# Nanobody replacements against a DUF4253 domain protein from Spirosoma

## The surface and the starting binder

The binder covers a surface built around one target helix, where Leu76, Tyr77 and Leu80 form a greasy strip with Arg73 and Glu81 beside it. Arg26 lies on a neighbouring helix, Tyr3 and Arg5 on a strand, and Val68 and the stretch from Tyr85 to Glu88 in loops. The target is a DUF4253 domain-containing protein.

Target sequence: MVYCREIYFESYPPSIEKIVERVGQRTGIKVTYLADKWLLTNPANIADFFSLYPDEANTITLLNEGEVTDLLRATLYTLLEMGGYYSEWTC

The binder is a nanobody, and both chains are numbered sequentially as shown.

Starting binder sequence: QVQLAESGGGLVQPGGSLRLSCSASGGTSDLLSMGWYRQAPGKQRELVASIVSLYGTTTNYADSVKGRFTISRDNVEKRVYLEMNNLKPEDTAVYYCNAVDVLDQYWGQGTQVTVSS

Structure prediction before any mutation:
């Protein structure tokens, strides 16, 4: 299933490096930069992957092209813990 | 499917207090967060406060309400509260309860808060 989520922050969003660091404390993670997006992959389950990219000044966009499993869940929790919130709309 | 029901809105004078309550029912075991948004006439819906609890409890507030509003969750984590103190006319809005899981977000029908003398 494919869907898109925009995660808004009241101030500047955390860097991709900081997000990856904190997510890695919770689960395995592999990161590849390609075509202006960061592809995050769970090395223990290759069906667990998605892309992140900074979009507007205070937004990180998540594009999920794989299955919803541990890495995606951990990353969403991490973004929300860091002050992120969903917009009222989906992209 | 998660259903949300808000209560506690009303008319109050500037400087007054209100406590909003929201109960969640349905498939609530996978919720990542719950929170409150508000929408004033002619404005976009904006975050007021959120509470995130999986590895601990983390609260987030819009700058405009920090120090005046407090979000909390009861011990069973299916009800959240928004304690609103020192209310100002600019807090006038419809307040919506929000819940988020990995795939979707869910909204209540909203409760009107009006701050007017």
């Amino acid at each position: 299933m494919v869907y898109c989520r925009e995660i808004y922050f009241e101030s500047y969003p955390p860097s991709i490096e900081k997000i990856v660091e904190r997510v890695g404390q919770r689960t395995g993670i592999k990161v590849t930069y390609l075509a202006d997006k960061w592809l995050l992959t769970n090395p223990a389950n290759i069906a667990d992957f998605f892309s992140l990219y900074p979009d507007e000044a205070n937004t990180i966009t998540l594009l999920n092209e794989g299955e919803v499993t541990d890495l995606l869940r951990a990353t969403l929790y991490t973004l929300l813990e860091m002050g992120g919130y969903y917009s009222e709309w989906t992209c | 499917q998660v259903q949300l029901a808000e209560s506690g809105g009303g008319l109050v004078q500037p400087g007054g207090s209100l406590r909003l309550s929201c109960s969640a029912s349905g498939g609530t075991s996978d919720l990542l967060s719950m929170g409150w948004y508000r929408q004033a006439p002619g404005k976009q819906r904006e975050l007021v406060a959120s509470i995130v609890s999986l590895y601990g409890t983390t609260t987030n507030y819009a700058d405009s309400v920090k120090g005046r509003f407090t979000i909390s969750r009861d011990n069973v984590e299916k009800r959240v509260y928004l304690e609103m103190n020192n209310l100002k006319p600019e807090d006038t809005a419809v307040y919506y309860c929000n819940a988020v899981d990995v795939l979707d977000q869910y909204w209540g029908q909203g409760t009107q808060v009006t701050v007017s003398s």

All structures were computed, and every effect on binding came from a structure prediction model's scoring of the interface; nothing was measured.

In the starting model, the binder's Leu32 (CDR1) and Val52 (CDR2) sat on the greasy strip. Tyr55 (CDR2) lay against Arg26, and Val102 and Leu103 (CDR3) reached Val68 and Tyr3 respectively. Framework Arg45 formed a salt bridge with target Glu88. This binder was the first reference.

## L32I+Y55L

Candidate L32I+Y55L was a far poorer predicted binder than the reference. Leu32 in CDR1 had packed against target Leu76, Tyr77 and Leu80, and Tyr55 in CDR2 against Arg26. The model could not place the new complex reliably, so the replacement contacts are unknown. Isoleucine is as greasy as leucine but branches differently, which may have suited the strip less well; the two replacements cannot be separated. The reference stayed unchanged.

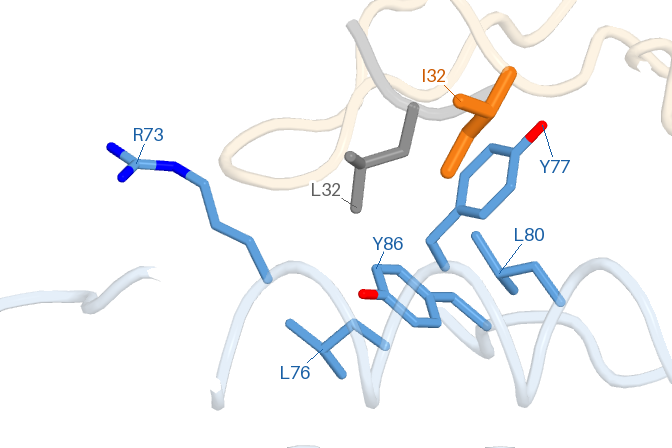
Close-up of L32I, with the old side chain gray, the new one orange and target residues including Leu76, Tyr77 and Leu80 blue. These views use one predicted model apiece and draw its polar contacts as dashes; the text counts only contacts that most of the models share.

## L54W

With L54W, the candidate was a better predicted binder than the reference. Leu54, in CDR2, had touched only target Tyr77. Trp54 kept that contact and added Arg26, Ala74, Thr78 and Glu81, while framework Asn60 gained contact with Gly83. One hydrogen bond, from the Tyr37 side chain to the backbone of Tyr86, was lost. The likely reason for the gain is size: a large aromatic side chain covers more of this surface. Trp54 was carried into the new reference.

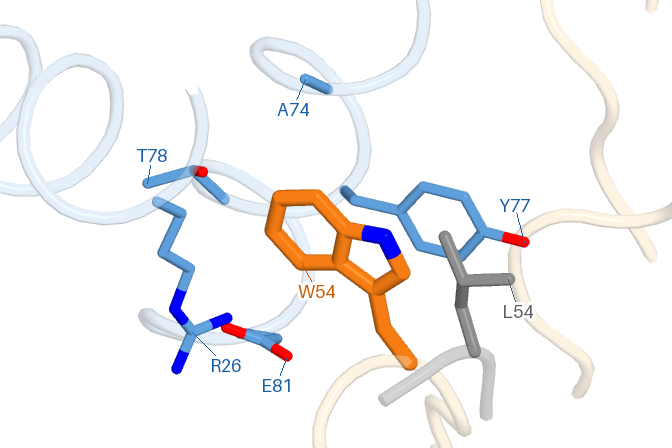
Close-up of L54W beside target residues Arg26, Ala74, Tyr77, Thr78 and Glu81.

## Y55K

Candidate Y55K was a far poorer predicted binder than the reference. Tyr55 had packed against target Arg26, and its side chain had hydrogen-bonded to that residue's backbone. No trustworthy placement came out for the lysine version. As this was a single replacement, the loss belongs to it, and the probable cause is charge: lysine brings a positive group towards a positive arginine. Tyr55 was kept.

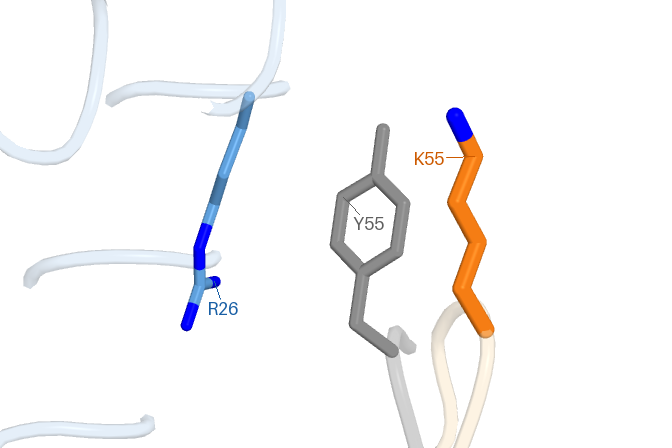
Close-up of Y55K beside target residue Arg26.

## W54E+Y55W+V102L+Q105W

This four-fold candidate, W54E+Y55W+V102L+Q105W, was a far poorer predicted binder than the reference. It altered two CDR2 residues and two in CDR3. Trp54 had its broad contact with the helices, and Tyr55 its place at Arg26. Val102 had packed against Val68, Leu72, Arg73 and Leu76, and Gln105 against Tyr86, with a side-chain hydrogen bond to the backbone of Ser87. The new pose was too uncertain to read. Glu54 would bring negative charge towards target Glu81, a plausible part of the trouble, but the four effects cannot be untangled. None was carried forward.

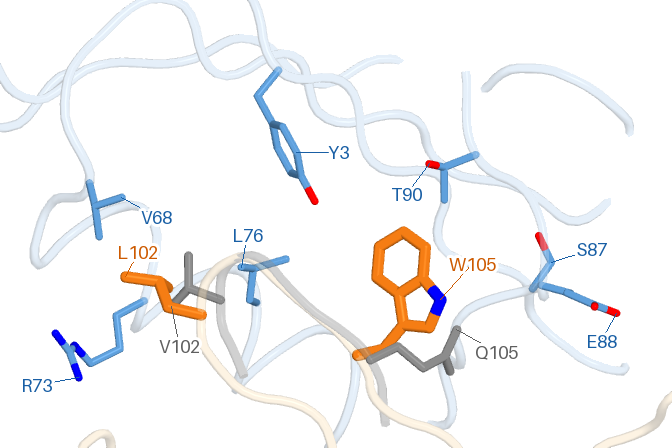
Close-up of V102L and Q105W beside target residues including Val68, Arg73, Leu76 and Ser87.

## L32I+W54F

Candidate L32I+W54F turned out a far poorer predicted binder than the reference. Leu32 had covered Leu76, Tyr77 and Leu80, and Trp54 had spanned Arg26, Ala74, Tyr77, Thr78 and Glu81. The model gave no dependable view of the new contacts. Phenylalanine is aromatic but smaller than tryptophan, so it may have covered less; L32I could equally have contributed. The reference kept Leu32 and Trp54.

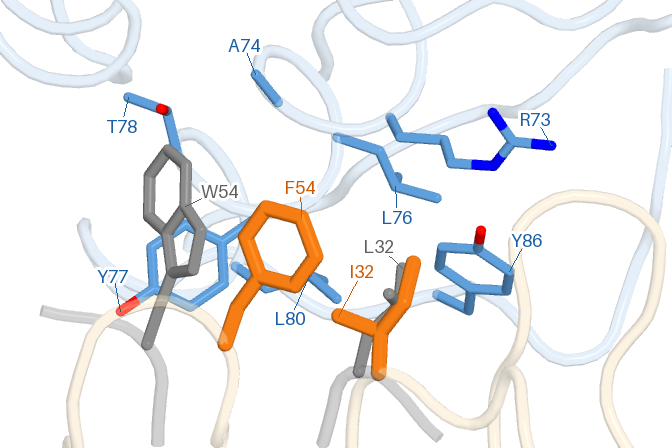
Close-up of W54F and L32I beside target residues including Ala74, Leu76, Tyr77 and Leu80.

## S53N+L103F

Candidate S53N+L103F was a better predicted binder than the reference. Residue 53, in CDR2, only grazed target Tyr77 before and after. In CDR3, Phe103 held on to Val68 and the backbone hydrogen bond to Arg5, but lost Leu103's contact with Tyr3. Elsewhere, the Tyr37 side chain regained its hydrogen bond to the backbone of Tyr86, and Arg45 gained a backbone hydrogen bond to Glu88. Against that, Asp101 lost its backbone hydrogen bond to Tyr86, and Val102 its contacts with Leu72 and Leu76. This exchange does not clearly explain the gain, nor show which replacement mattered. Asn53 and Phe103 joined Trp54 in the reference.

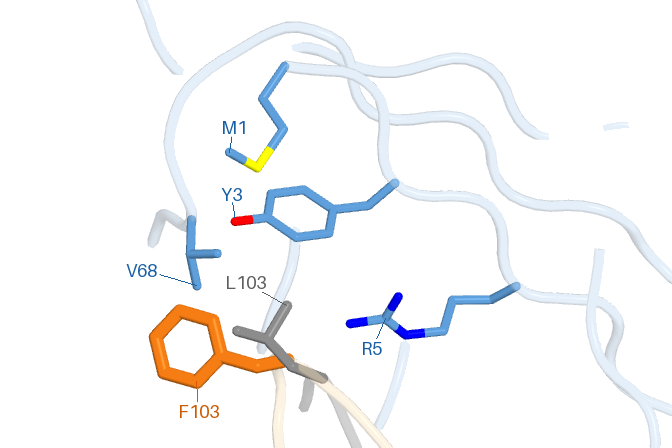
Close-up of L103F beside target residues Tyr3, Arg5 and Val68.

## N53S+W54L+F103L+D104N

Candidate N53S+W54L+F103L+D104N was a poorer predicted binder than the reference. Apart from D104N, it restored the starting sequence. Leu54 kept only Tyr77, giving up Arg26, Thr27, Ala74, Thr78 and Glu81. Leu103 regained Tyr3, and Asn104 merely brushed Arg5 and Tyr86. The smaller side chain at 54 probably cost useful contact area, though the other replacements may have contributed. The reference was retained.

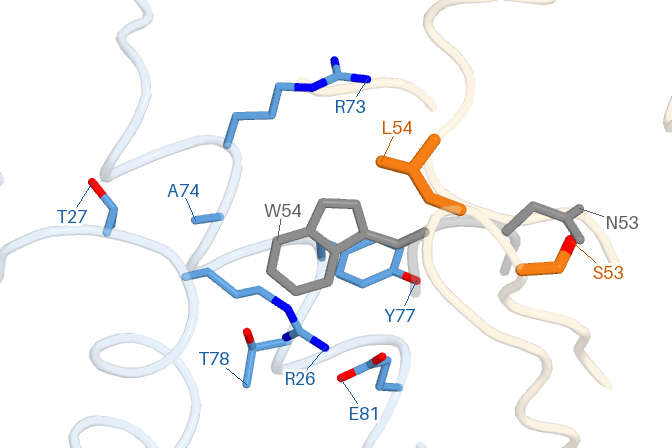
Close-up of W54L and N53S beside target residues including Arg26, Ala74, Tyr77 and Glu81.

## W54S+D101W

Candidate W54S+D101W was a far poorer predicted binder than the reference. Ser54 still touched Tyr77 and hydrogen-bonded to Glu81, but lost the rest of Trp54's contacts. In CDR3, Trp101 gained only a backbone hydrogen bond to Tyr86, so its large ring added no lasting contact of its own. One small polar group was probably a weak substitute for the broad tryptophan, although D101W may share the blame. Trp54 and Asp101 stayed.

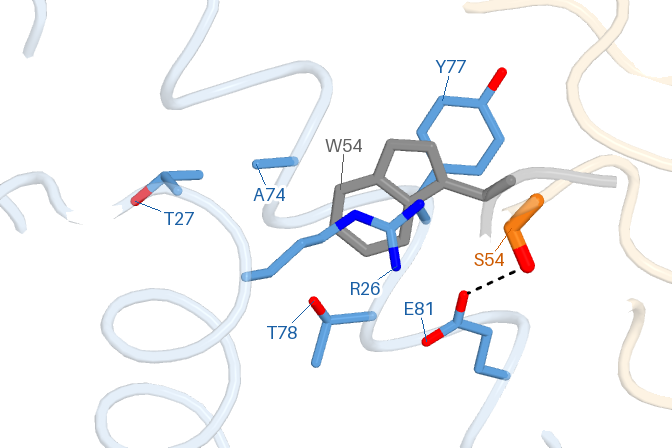
Close-up of W54S beside target residues including Arg26, Ala74, Tyr77 and Glu81.

## D104N

Candidate D104N was about as good a predicted binder as the reference. Asp104, in CDR3, had only grazed target Arg5; Asn104 grazed Arg5 and Tyr86. Around it, Asp101 regained a backbone hydrogen bond to Tyr86 and Val102 touched Tyr3 and Leu76, while Tyr37 and Arg45 lost hydrogen bonds. With so slight a contact, removing the negative charge probably had little to disturb. Asp104 remained in the reference.

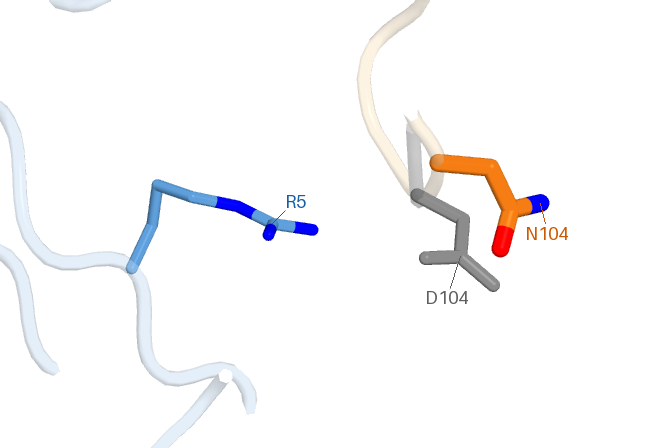
Close-up of D104N beside target residue Arg5.

## S33Q+M34E+Y55I+G56I

Candidate S33Q+M34E+Y55I+G56I was a better predicted binder than the reference. In CDR1, Ser33 had only brushed Leu80; Gln33 packed against it and its side chain hydrogen-bonded to the backbone of Gly84. Residue 34 made no steady target contact either way. In CDR2, Ile55 lost tyrosine's hydrogen bond but still packed against Arg26, where Ile56 joined it; Gly56 had touched nothing. Extra side-chain contact around Arg26 and Leu80 may explain the gain, with no single replacement isolated. All four were carried into the reference.

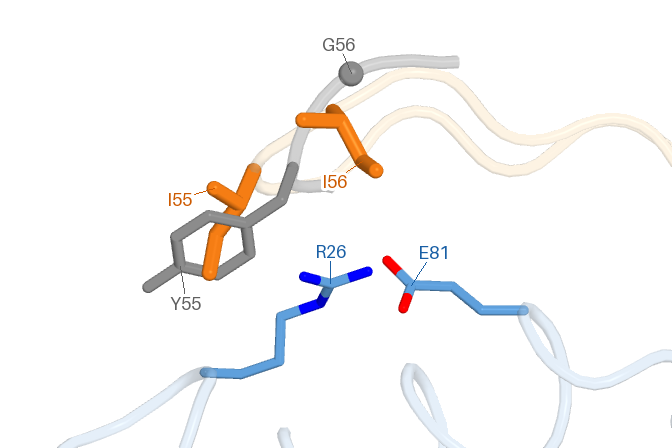
Close-up of Y55I and G56I beside target residues Arg26 and Glu81.

## L32N+V52A

Candidate L32N+V52A was a far poorer predicted binder than the reference. Leu32 had packed on Leu76, Tyr77 and Leu80; Val52 had touched Tyr77, Leu80 and Glu81. What replaced those contacts is unclear, because the predicted complex was not credible enough to interpret. Asparagine is polar and alanine small, so the pair probably weakened greasy packing on the helix. Neither was kept.

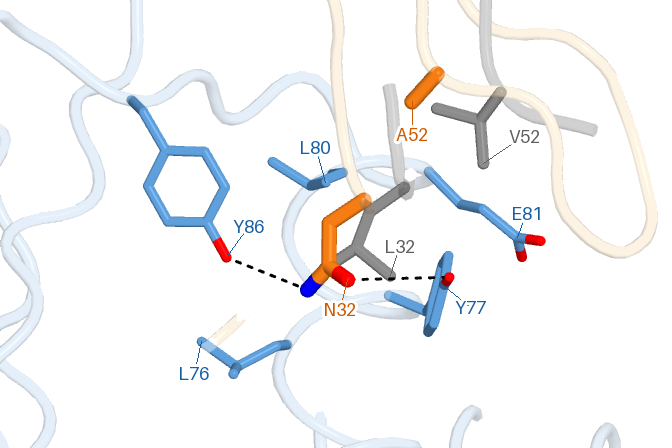
Close-up of L32N and V52A beside target residues including Leu76, Tyr77, Leu80 and Glu81.

## Q33I+T58H

Candidate Q33I+T58H was a far poorer predicted binder than the reference. Gln33 had joined Leu80 to the backbone of Gly84, and Thr58, in CDR2, had packed against Glu81. The new arrangement could not be modelled with confidence. Isoleucine cannot make glutamine's side-chain hydrogen bond, which may have mattered, but T58H was never tested apart. Gln33 and Thr58 stayed.

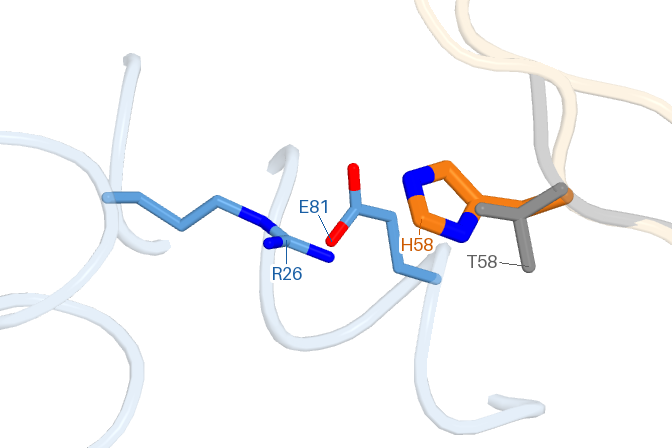
Close-up of T58H, the variant laid onto the earlier design's pose, beside target residues Arg26 and Glu81.

## L32V+I56K+V100Y+Q105F

Candidate L32V+I56K+V100Y+Q105F was a far poorer predicted binder than the reference, and the binder shifted on the target. Val32 lost Leu76 but touched Tyr86. Lys56 left Arg26 and only skimmed Glu81. In CDR3, Tyr100 kept Tyr86 and added side-chain hydrogen bonds to the backbones of Ser87 and Glu88, whereas Phe105 lost all of Gln105's steady contacts. Like charges at Lys56 and Arg26 may have contributed, but the replacements cannot be ranked. The reference was unchanged.

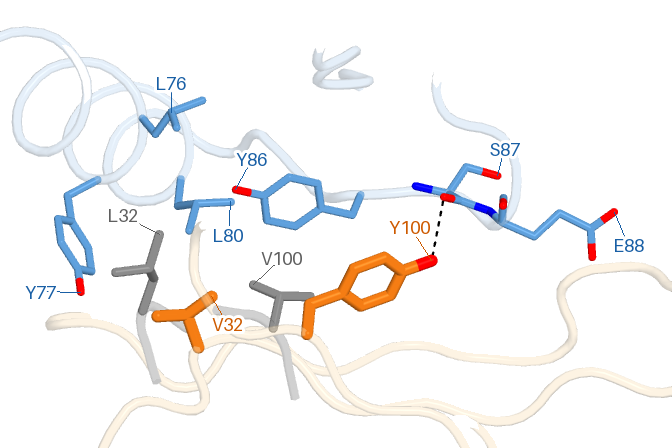
Close-up of L32V and V100Y beside target residues including Leu76, Tyr77, Tyr86 and Ser87.

## W54V

Candidate W54V was a far poorer predicted binder than the reference. Trp54 had touched Arg26, Ala74, Tyr77 and Glu81; Val54 reached only Tyr77 and Leu80. The binder also shifted: Leu32 lost Leu76, and Gln33 exchanged Leu80 and the Gly84 backbone for Tyr85 and Tyr86. Valine is probably too small to fill tryptophan's place, and here no other replacement clouds the result. Trp54 was retained.

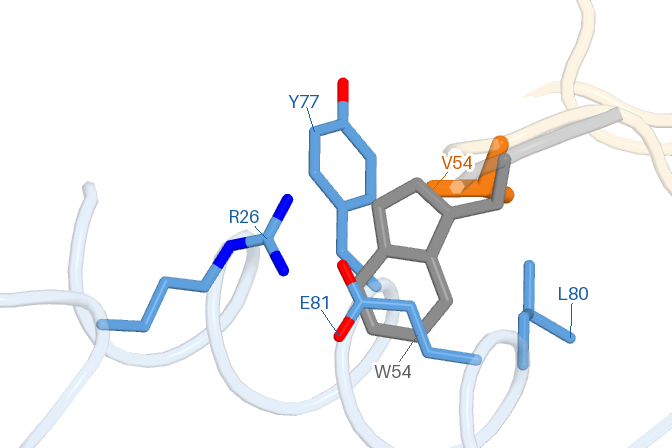
Close-up of W54V, the old binder laid onto the new pose, beside target residues Arg26, Tyr77, Leu80 and Glu81.

## V52F+I55T

Candidate V52F+I55T was a far poorer predicted binder than the reference. Phe52 kept Leu80 and Glu81 but lost Tyr77, while Thr55 gave up Arg26 for a hydrogen bond to Glu81. The pose moved, taking Leu32 off Leu76 and Gln33 off Leu80. Phenylalanine may be too bulky where valine had fitted, though I55T could also have driven the shift. Val52 and Ile55 stayed.

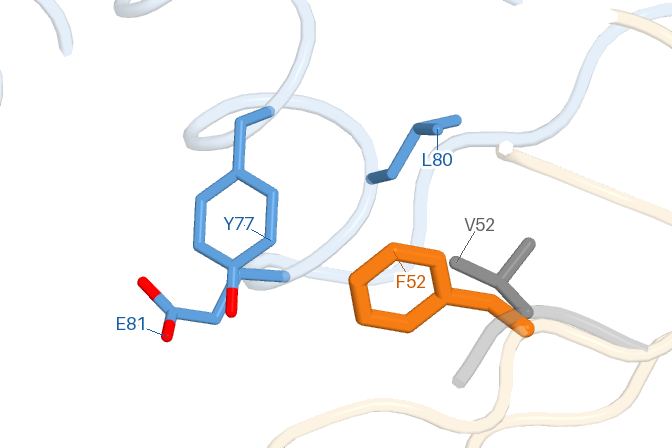
Close-up of V52F, the old binder laid onto the new pose, beside target residues Tyr77, Leu80 and Glu81.

## I56L+F103N

Candidate I56L+F103N was a far poorer predicted binder than the reference. Leu56 only grazed Arg26 and Glu81. Asn103 gained a hydrogen bond to Arg5 but lost Phe103's packing on Tyr3 and Val68, and its backbone bond to Arg5. Asn60 and Asp101 also lost hydrogen bonds to the target. A small polar side chain probably suits the greasy Tyr3 and Val68 patch poorly, but I56L may have contributed. Ile56 and Phe103 were kept.

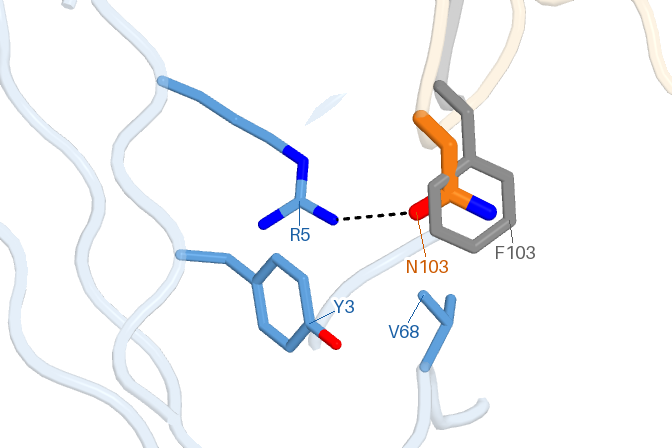
Close-up of F103N beside target residues Tyr3, Arg5 and Val68.

## The overall best

The best candidate was the reference set by S33Q+M34E+Y55I+G56I, which also carried S53N, L54W and L103F. It was a far better predicted binder than the starting design, with a confidently modelled interface.

Final binder sequence: QVQLAESGGGLVQPGGSLRLSCSASGGTSDLLQEGWYRQAPGKQRELVASIVNWIITTTNYADSVKGRFTISRDNVEKRVYLEMNNLKPEDTAVYYCNAVDVFDQYWGQGTQVTVSS

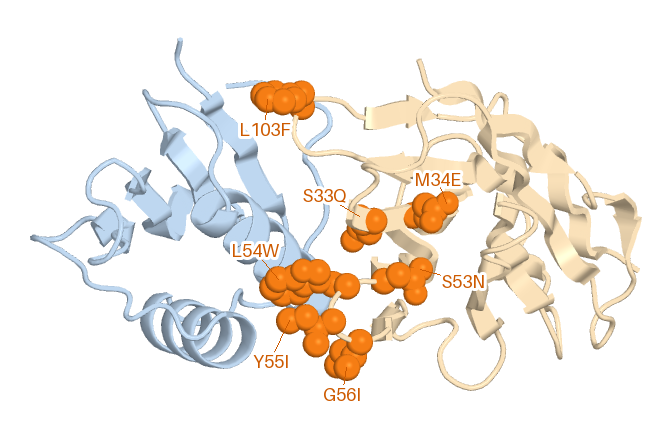
The whole final complex, with the target pale blue, the binder pale orange and the side chains that differ from the start shown as orange spheres.

## What this target wants from a binder

The predictions favor a large aromatic side chain at 54, spanning Arg26, Ala74, Tyr77 and Glu81. Tryptophan is the clearest lesson, since it gained alone and W54V lost alone. Leucine, phenylalanine, serine and glutamate there appeared only in poorer combinations.

On the greasy strip, the predictions favor keeping Leu32 and Val52. Every change at either came with others, so their separate costs remain uncertain.

Beside Arg26, uncharged side chains at 55 and 56 look suitable, with isoleucine at both in the best design. Lysine at 55 is the one clearly to avoid; lysine at 56 is only suspect.

Gln33, reaching Leu80 and the Gly84 backbone, and Phe103, packing on Tyr3 and Val68, also look worth keeping, though neither was tested alone. At 105, glutamine's contacts with Tyr86 and Ser87 argue for caution with large aromatics, which appeared only in poorer combinations. Position 104 tolerated losing its charge. The salt bridge between Arg45 and target Glu88 was never challenged, so keeping it is simply prudent.